# Substitutions in a minibinder against ATP23

The target is mitochondrial inner membrane protease ATP23 from Rozella allomycis.

Target sequence: MTTQEQHQSNIDKMVFSRAHFKCMANVEAAIKNDPGITYLVQAINAAGCKFSLKQIVCTDEIGNKFGGAMKRVFPEENEPKPMIPDMSKDKILINQDYAGIVDEGITIRHELIHAFDHCRIKDLNENDCYKIACTEVRAANLSGECKFTKEFMGATKYSLSFLGRKVSCVRRNAIKSLMGLPQCALKAHEFVDAVLTSCYLDTAPLPSVFDYPTPETSSE

Starting binder sequence: DDDDDDDDKKKDRLIERLAEENPGKNPETVKKIAKRAARERGFSEETENIVTILVIVYIQHKKKK

Every structure and outcome here is a computational prediction, and none has been measured in a laboratory.

## Step 1: p.Ile15Tyr/p.Ile53Leu

In the binder, Ile15 of helix 1 rests on target Leu160, while Ile53 of helix 3 nestles among target Val167, Leu196, Thr197 and Tyr200. What happens when they become tyrosine and leucine?

Result: The variant is predicted to bind much more weakly, so the starting design remains the baseline. No reliable bound arrangement emerges. Tyrosine may be too bulky, or leucine's different branching may fit the pocket poorly.

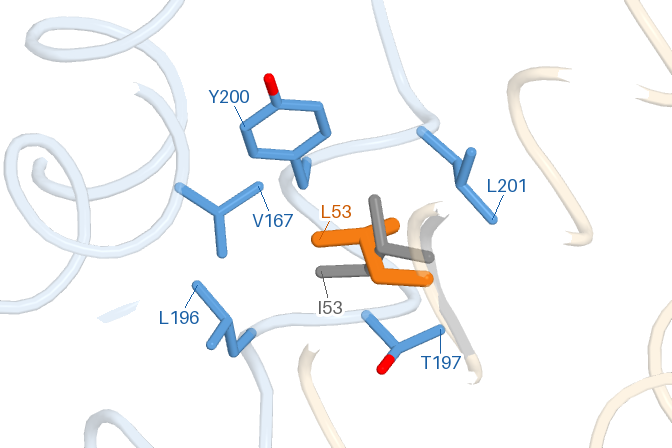
Binder p.Ile53Leu, with the old side chain gray, the new one orange, and target Val167, Leu196, Thr197, Tyr200 and Leu201 blue. Only one of the repeated predictions is pictured each time, with dashes for its possible hydrogen bonds; the description keeps to bonds found in a majority of the models.

## Step 2: p.Ile53Thr/p.Leu54Tyr

Binder Ile53 fills that largely hydrophobic pocket, and its neighbour Leu54 meets target Leu163. How do the more polar threonine and tyrosine fare?

Result: Predicted binding is far weaker, and the baseline stays. The binder cannot be placed with confidence. Burying threonine's hydroxyl could be costly, as could making room for tyrosine's ring.

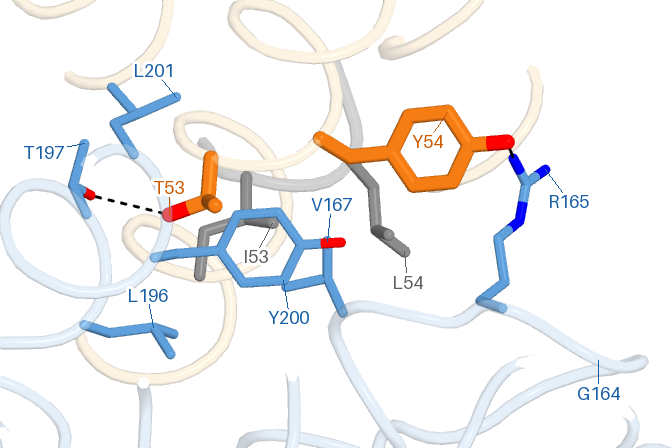
Binder p.Ile53Thr/p.Leu54Tyr near target Gly164, Val167, Leu196 and Tyr200.

## Step 3: p.Glu45Arg/p.Ile56Val

On binder helix 3, Glu45 lies against the similarly charged target Asp193, and Ile56 touches target Leu201. What follows from reversing the charge and trimming the isoleucine?

Result: This design is predicted to bind more tightly and becomes the baseline. Arg45 and Val56 keep the same partners. Binder Lys31 gains contact with target Leu201, while binder Ile50 loses target Val167. Relief of charge repulsion is a plausible cause, though neither substitution is tested alone.

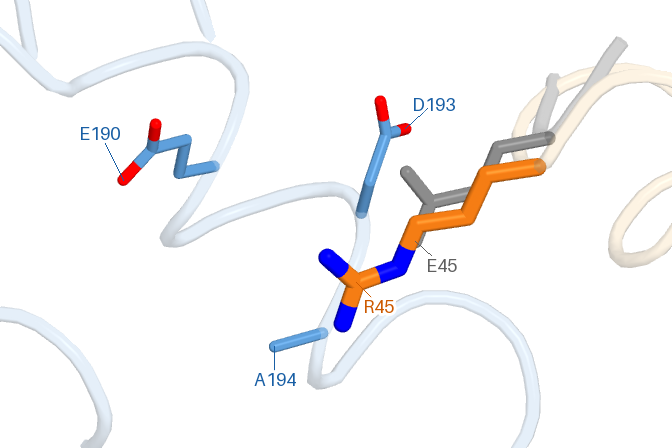
Binder p.Glu45Arg beside target Glu190, Asp193 and Ala194.

## Step 4: p.His61Glu

Binder His61, late in helix 3, leans on target Tyr158 and Phe210. Does a glutamate here make a difference?

Result: Predicted binding is essentially unchanged, and the baseline keeps histidine. Glu61 retains Phe210 but loses Tyr158, suggesting that the latter contact contributes little.

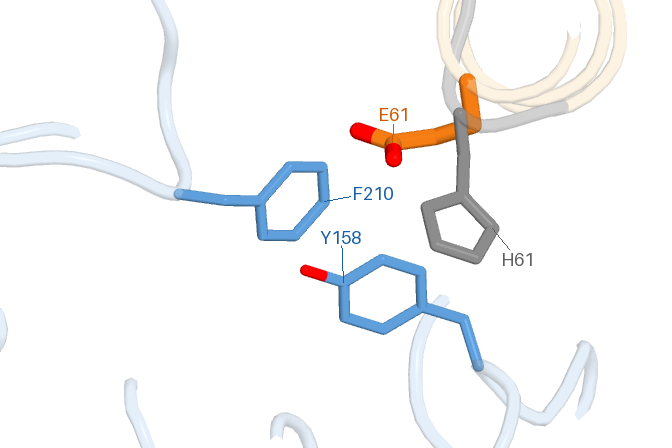
Binder p.His61Glu with target Tyr158 and Phe210.

## Step 5: p.Glu16Val/p.Lys31His

Binder Glu16 in helix 1 contacts target Leu160, and binder Lys31 in helix 2 lies across target Thr197 and Leu201. What do valine and histidine do in their places?

Result: The variant is predicted to bind more weakly and is set aside. Val16 only grazes Leu160, and His31 keeps Thr197 but not Leu201. Both replacements may lack the reach of the originals.

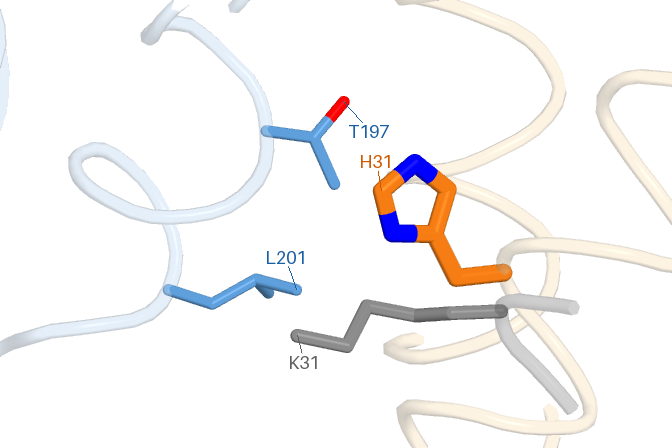
Binder p.Lys31His next to target Thr197 and Leu201.

## Step 6: p.Lys64Arg

Near the binder's C terminus, Lys64 hydrogen bonds to target Ser208 and forms a salt bridge with target Asp211. How does arginine compare?

Result: The two designs are predicted to bind about equally, so lysine stays. Arg64 gives up those polar links and rests on target Phe210. The links may be dispensable, or the new contact may compensate.

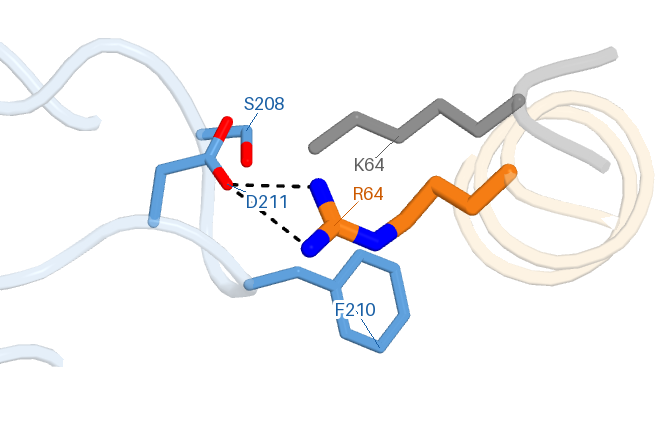
Binder p.Lys64Arg with target Ser208, Phe210 and Asp211.

## Step 7: p.Arg45Leu/p.Asn49Asp

Binder Arg45 touches target Asp193. A turn along, binder Asn49 meets target Leu196 and hydrogen bonds to target Thr197 and the Asp193 backbone. What if they become leucine and aspartate?

Result: Much weaker binding is predicted, without a trustworthy pose, and both substitutions are dropped. Removing a positive charge while adding a negative one probably suits the surroundings of Asp193 poorly.

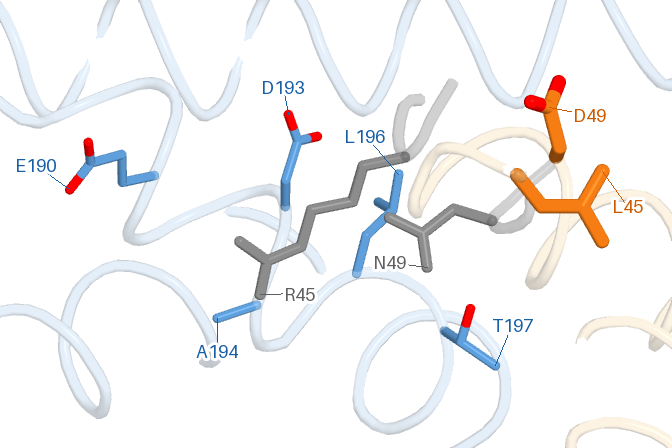
Binder p.Arg45Leu/p.Asn49Asp, overlaid on the earlier design's pose, near target Glu190, Asp193, Leu196 and Thr197.

## Step 8: p.Lys11Arg

Lys11 in binder helix 1 has no consistent partner on the target. Does exchanging it for arginine matter?

Result: With arginine the design is predicted to bind more tightly, making it the new baseline. Arg11 just brushes target Ser161. Binder Ile50 regains target Val167, and binder Leu54 loses contact with target Gly164. A subtle repositioning is possible, but the contacts offer no clear explanation.

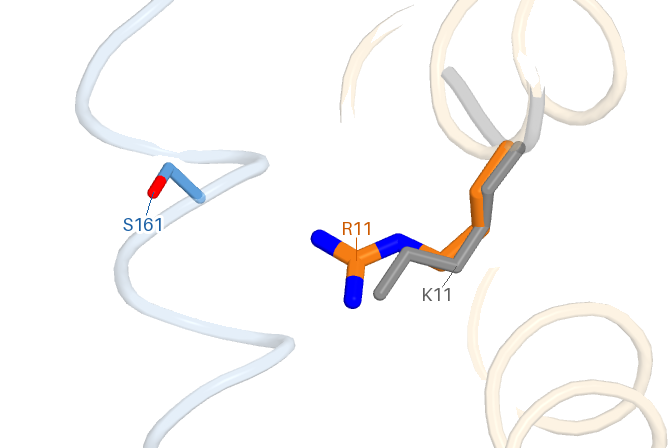
Binder p.Lys11Arg beside target Ser161.

## Step 9: p.Glu46Gln/p.Ile53Val

On binder helix 3, Glu46 forms a salt bridge with target Arg171, and Ile53 occupies the pocket by target Val167 and Tyr200. What is the effect of glutamine and valine?

Result: The pair is predicted to bind far more weakly and is not kept. Its position on the target is uncertain. Glutamine lacks the charge for a salt bridge and valine may underfill the pocket, so either could contribute.

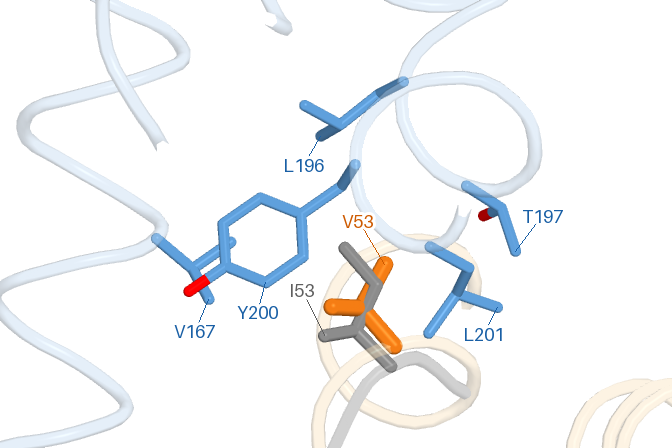
Binder p.Ile53Val among target Val167, Leu196, Thr197 and Tyr200.

## Step 10: p.Asp6Glu/p.Arg45Gln

Binder Asp6, early in helix 1, makes no lasting target contact, while binder Arg45 sits against target Asp193. How do a longer acid and a neutral amide perform?

Result: Predicted binding holds steady, as does the baseline. Glu6 finds no regular partner, and Gln45 skims Asp193. This suggests that a positive charge at position 45 is not essential.

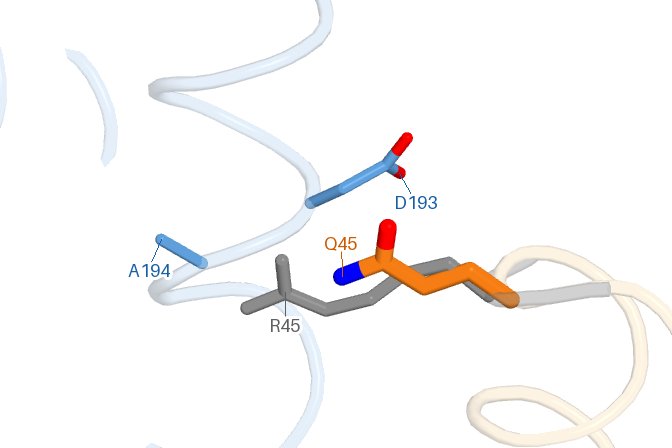
Binder p.Arg45Gln with target Asp193 and Ala194.

## Step 11: p.Glu46Ile

Binder Glu46 both lies along target Arg171 and pairs with its charge. What happens with a hydrophobic side chain here?

Result: The design is predicted to bind more weakly, so glutamate is retained. Ile46 still touches Arg171, but the salt bridge is gone. This single substitution points to the value of the charge pairing.

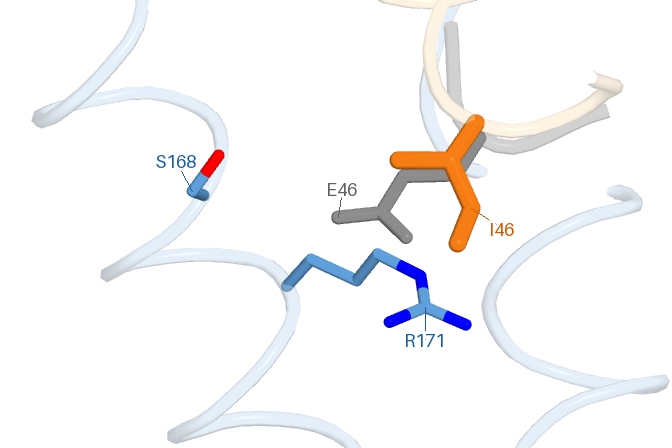
Binder p.Glu46Ile near target Ser168 and Arg171.

## Step 12: p.Arg45Lys/p.Asn49Asp

Binder Arg45 contacts target Asp193, and binder Asn49 hydrogen bonds to that residue's backbone and to target Thr197. How does aspartate at 49 fare with lysine at 45?

Result: Binding is predicted to be about the same, and the baseline stands. Lys45 makes only glancing contact with Asp193. Asp49 still meets target Leu196, but loses the hydrogen bonds and brings its charge near Asp193. Binder Glu46 gains a hydrogen bond to target Ser168. That bond or lysine's charge may offset the cost, although the baseline has also changed since step 7.

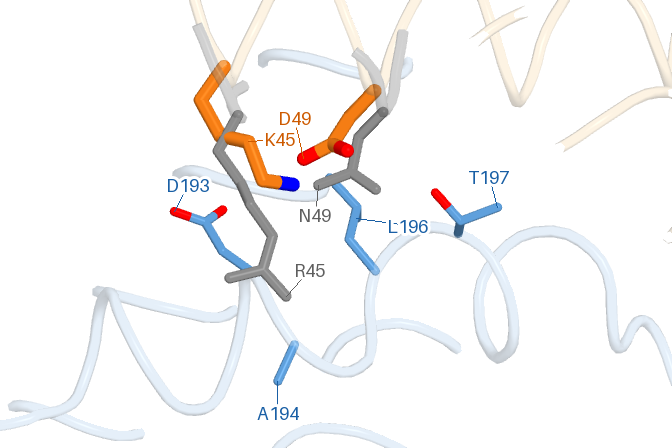
Binder p.Arg45Lys/p.Asn49Asp with target Asp193, Ala194, Leu196 and Thr197.

## Step 13: p.Arg45Tyr/p.Ile53Val

Binder Arg45 adjoins target Asp193, and binder Ile53 sits among target Val167, Leu196, Thr197 and Tyr200. What do tyrosine and valine bring?

Result: The variant is predicted to bind much more weakly and is discarded. No dependable pose is found. Every variant altering Ile53 has behaved this way, which suggests an exacting pocket, although each carries a second substitution.

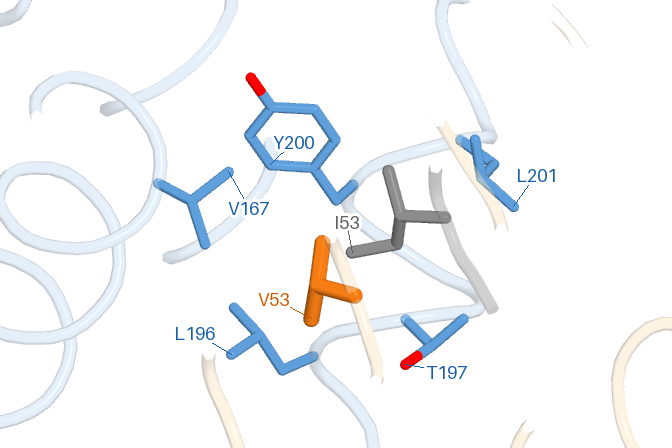
Binder p.Ile53Val surrounded by target Val167, Leu196, Thr197, Tyr200 and Leu201.

## Step 14: p.Ile50Ser/p.Val57Met

Along binder helix 3, Ile50 meets target Val167 and Val57 meets target Phe210. What comes of shortening the first and lengthening the second?

Result: Weaker binding is predicted, leaving the baseline as it is. Ser50 hardly reaches Val167, Met57 touches target Tyr200 and Phe210, and binder His61 loses Phe210. Reduced hydrophobic cover over Val167 may outweigh anything methionine adds.

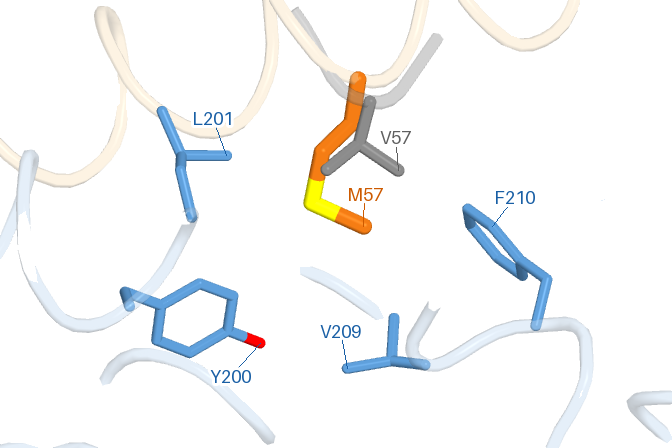
Binder p.Val57Met near target Tyr200, Leu201, Val209 and Phe210.

## Step 15: p.Glu16Asp/p.Val56Tyr

Binder Glu16 rests on target Leu160, and binder Val56 on target Leu201. How do a shorter acid and an aromatic ring compare?

Result: This variant is predicted to bind more weakly and is not carried forward. Asp16 only brushes target Lys157 and Leu160, while Tyr56 maintains contact with Leu201. Lost reach at position 16 would echo step 5, but tyrosine's bulk could also matter.

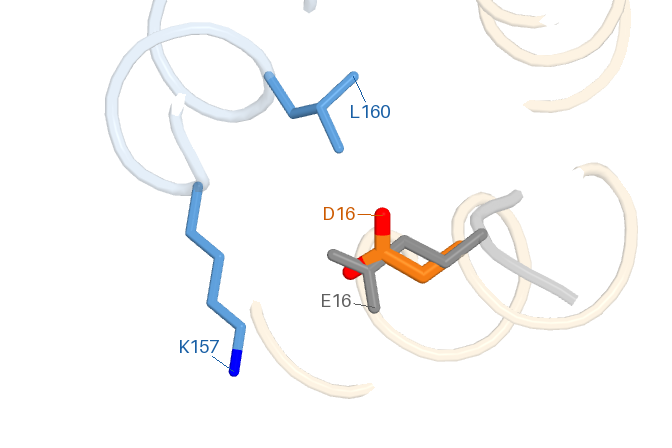
Binder p.Glu16Asp beside target Lys157 and Leu160.

## Step 16: p.Asp12Asn

Asp12 in binder helix 1 lies against target Leu160. What changes when its carboxylate becomes an amide?

Result: The design is predicted to bind more tightly and takes over as the baseline. Asn12 keeps Leu160 and adds a hydrogen bond to target Ser161, while binder Glu46 gains one to target Ser168. An amide can donate as well as accept hydrogen bonds, and probably sits more comfortably beside leucine than a charge does.

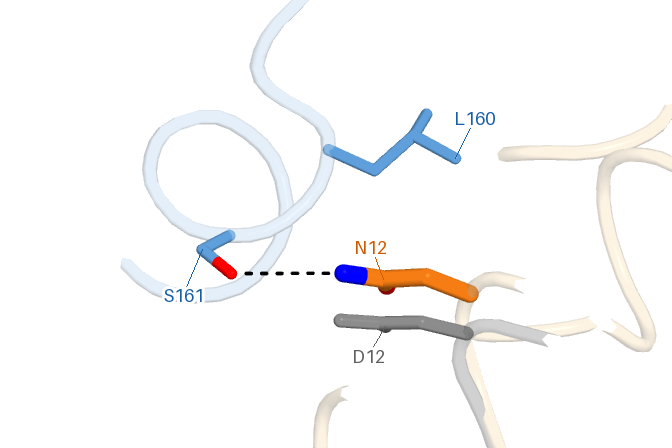
Binder p.Asp12Asn with target Leu160 and Ser161.

## Step 17: p.Ile15Val/p.Leu54Tyr

Binder Ile15 touches target Leu160, and binder Leu54 touches target Leu163. What if the first shrinks and the second grows?

Result: Predicted binding is far weaker, so neither substitution stays. Val15 still meets Leu160. Tyr54 contacts target Leu160, Leu163 and Gly164, hydrogen bonding to the backbones of Leu160 and Gly164. However, binder Asn12 and Glu46 lose their bonds to target Ser161 and Ser168. The ring may push the binder out of register despite its added contacts.

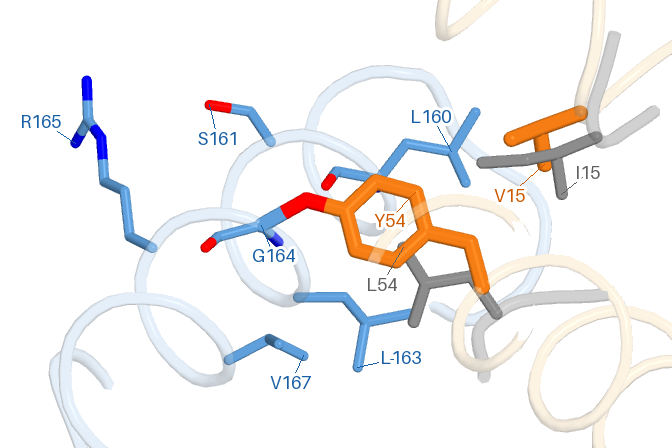
Binder p.Ile15Val/p.Leu54Tyr near target Leu160, Ser161, Leu163 and Gly164.

## Step 18: p.Glu16Leu/p.Val57Met

Binder Glu16 lies on target Leu160, while binder Val57 now contacts target Val209 and Phe210. How do leucine and methionine fare together?

Result: The pair is predicted to bind more tightly and joins the baseline. Leu16 sits against Leu160, and Met57 turns to target Leu201. Leucine plausibly offers a hydrophobic match with the reach that valine and aspartate lack. Methionine also appears in step 14, where predicted binding falls, so its share is uncertain.

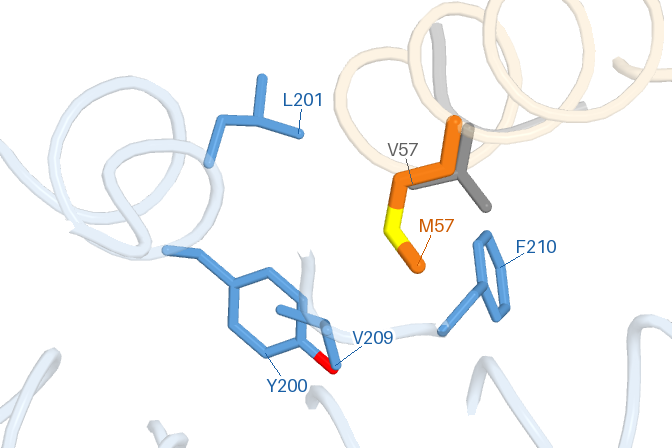
Binder p.Val57Met with target Tyr200, Leu201, Val209 and Phe210.

## The design carrying p.Lys11Arg/p.Asp12Asn/p.Glu16Leu/p.Glu45Arg/p.Ile56Val/p.Val57Met

This last baseline is the best design overall. It has a confidently modelled interface and is predicted to bind much more tightly than the starting binder.

Final binder sequence: DDDDDDDDKKRNRLILRLAEENPGKNPETVKKIAKRAARERGFSRETENIVTILVVMYIQHKKKK

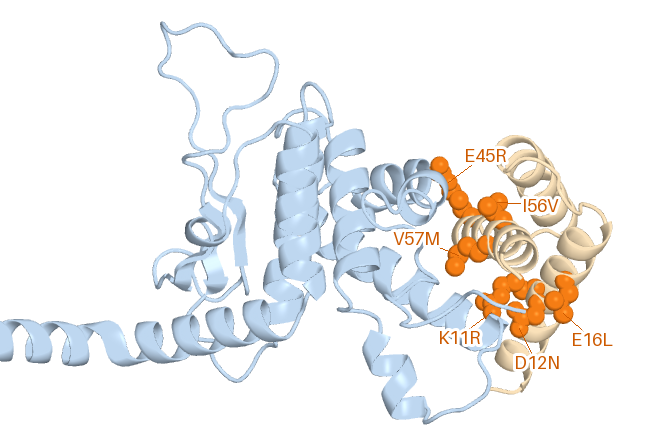
The whole final complex, with the target pale blue, the binder pale orange, and side chains that differ from the start as orange spheres.

## What does this target want from a binder?

The predictions favor a hydrophobic, aliphatic face on binder helix 3. Ile53 lies at its centre, among target Val167, Leu196, Thr197 and Tyr200. Around it, Ile50 covers target Val167, Leu54 meets target Leu160 and Leu163, and Val56 and Met57 meet target Leu201. From helix 1, Ile15 and Leu16 supply nonpolar partners for target Leu160, while binder Lys31 and Thr52 rest on target Thr197.

Among the binder's polar residues, the predictions favor Asn12 for target Ser161 and a negative Glu46 for target Arg171 and Ser168. Near target Asp193, they favor a positive or neutral polar side chain at 45, alongside the hydrogen-bonding Asn49. Arg11 helps for unclear reasons, and positions 61 and 64 tolerate the substitutions tried.

Replacing Glu46 with an uncharged residue looks best avoided. On the less direct evidence of paired substitutions, so do altering Ile53, placing tyrosine at 54 or 56, shortening residues 16 or 50, and leaving an uncompensated negative charge beside target Asp193.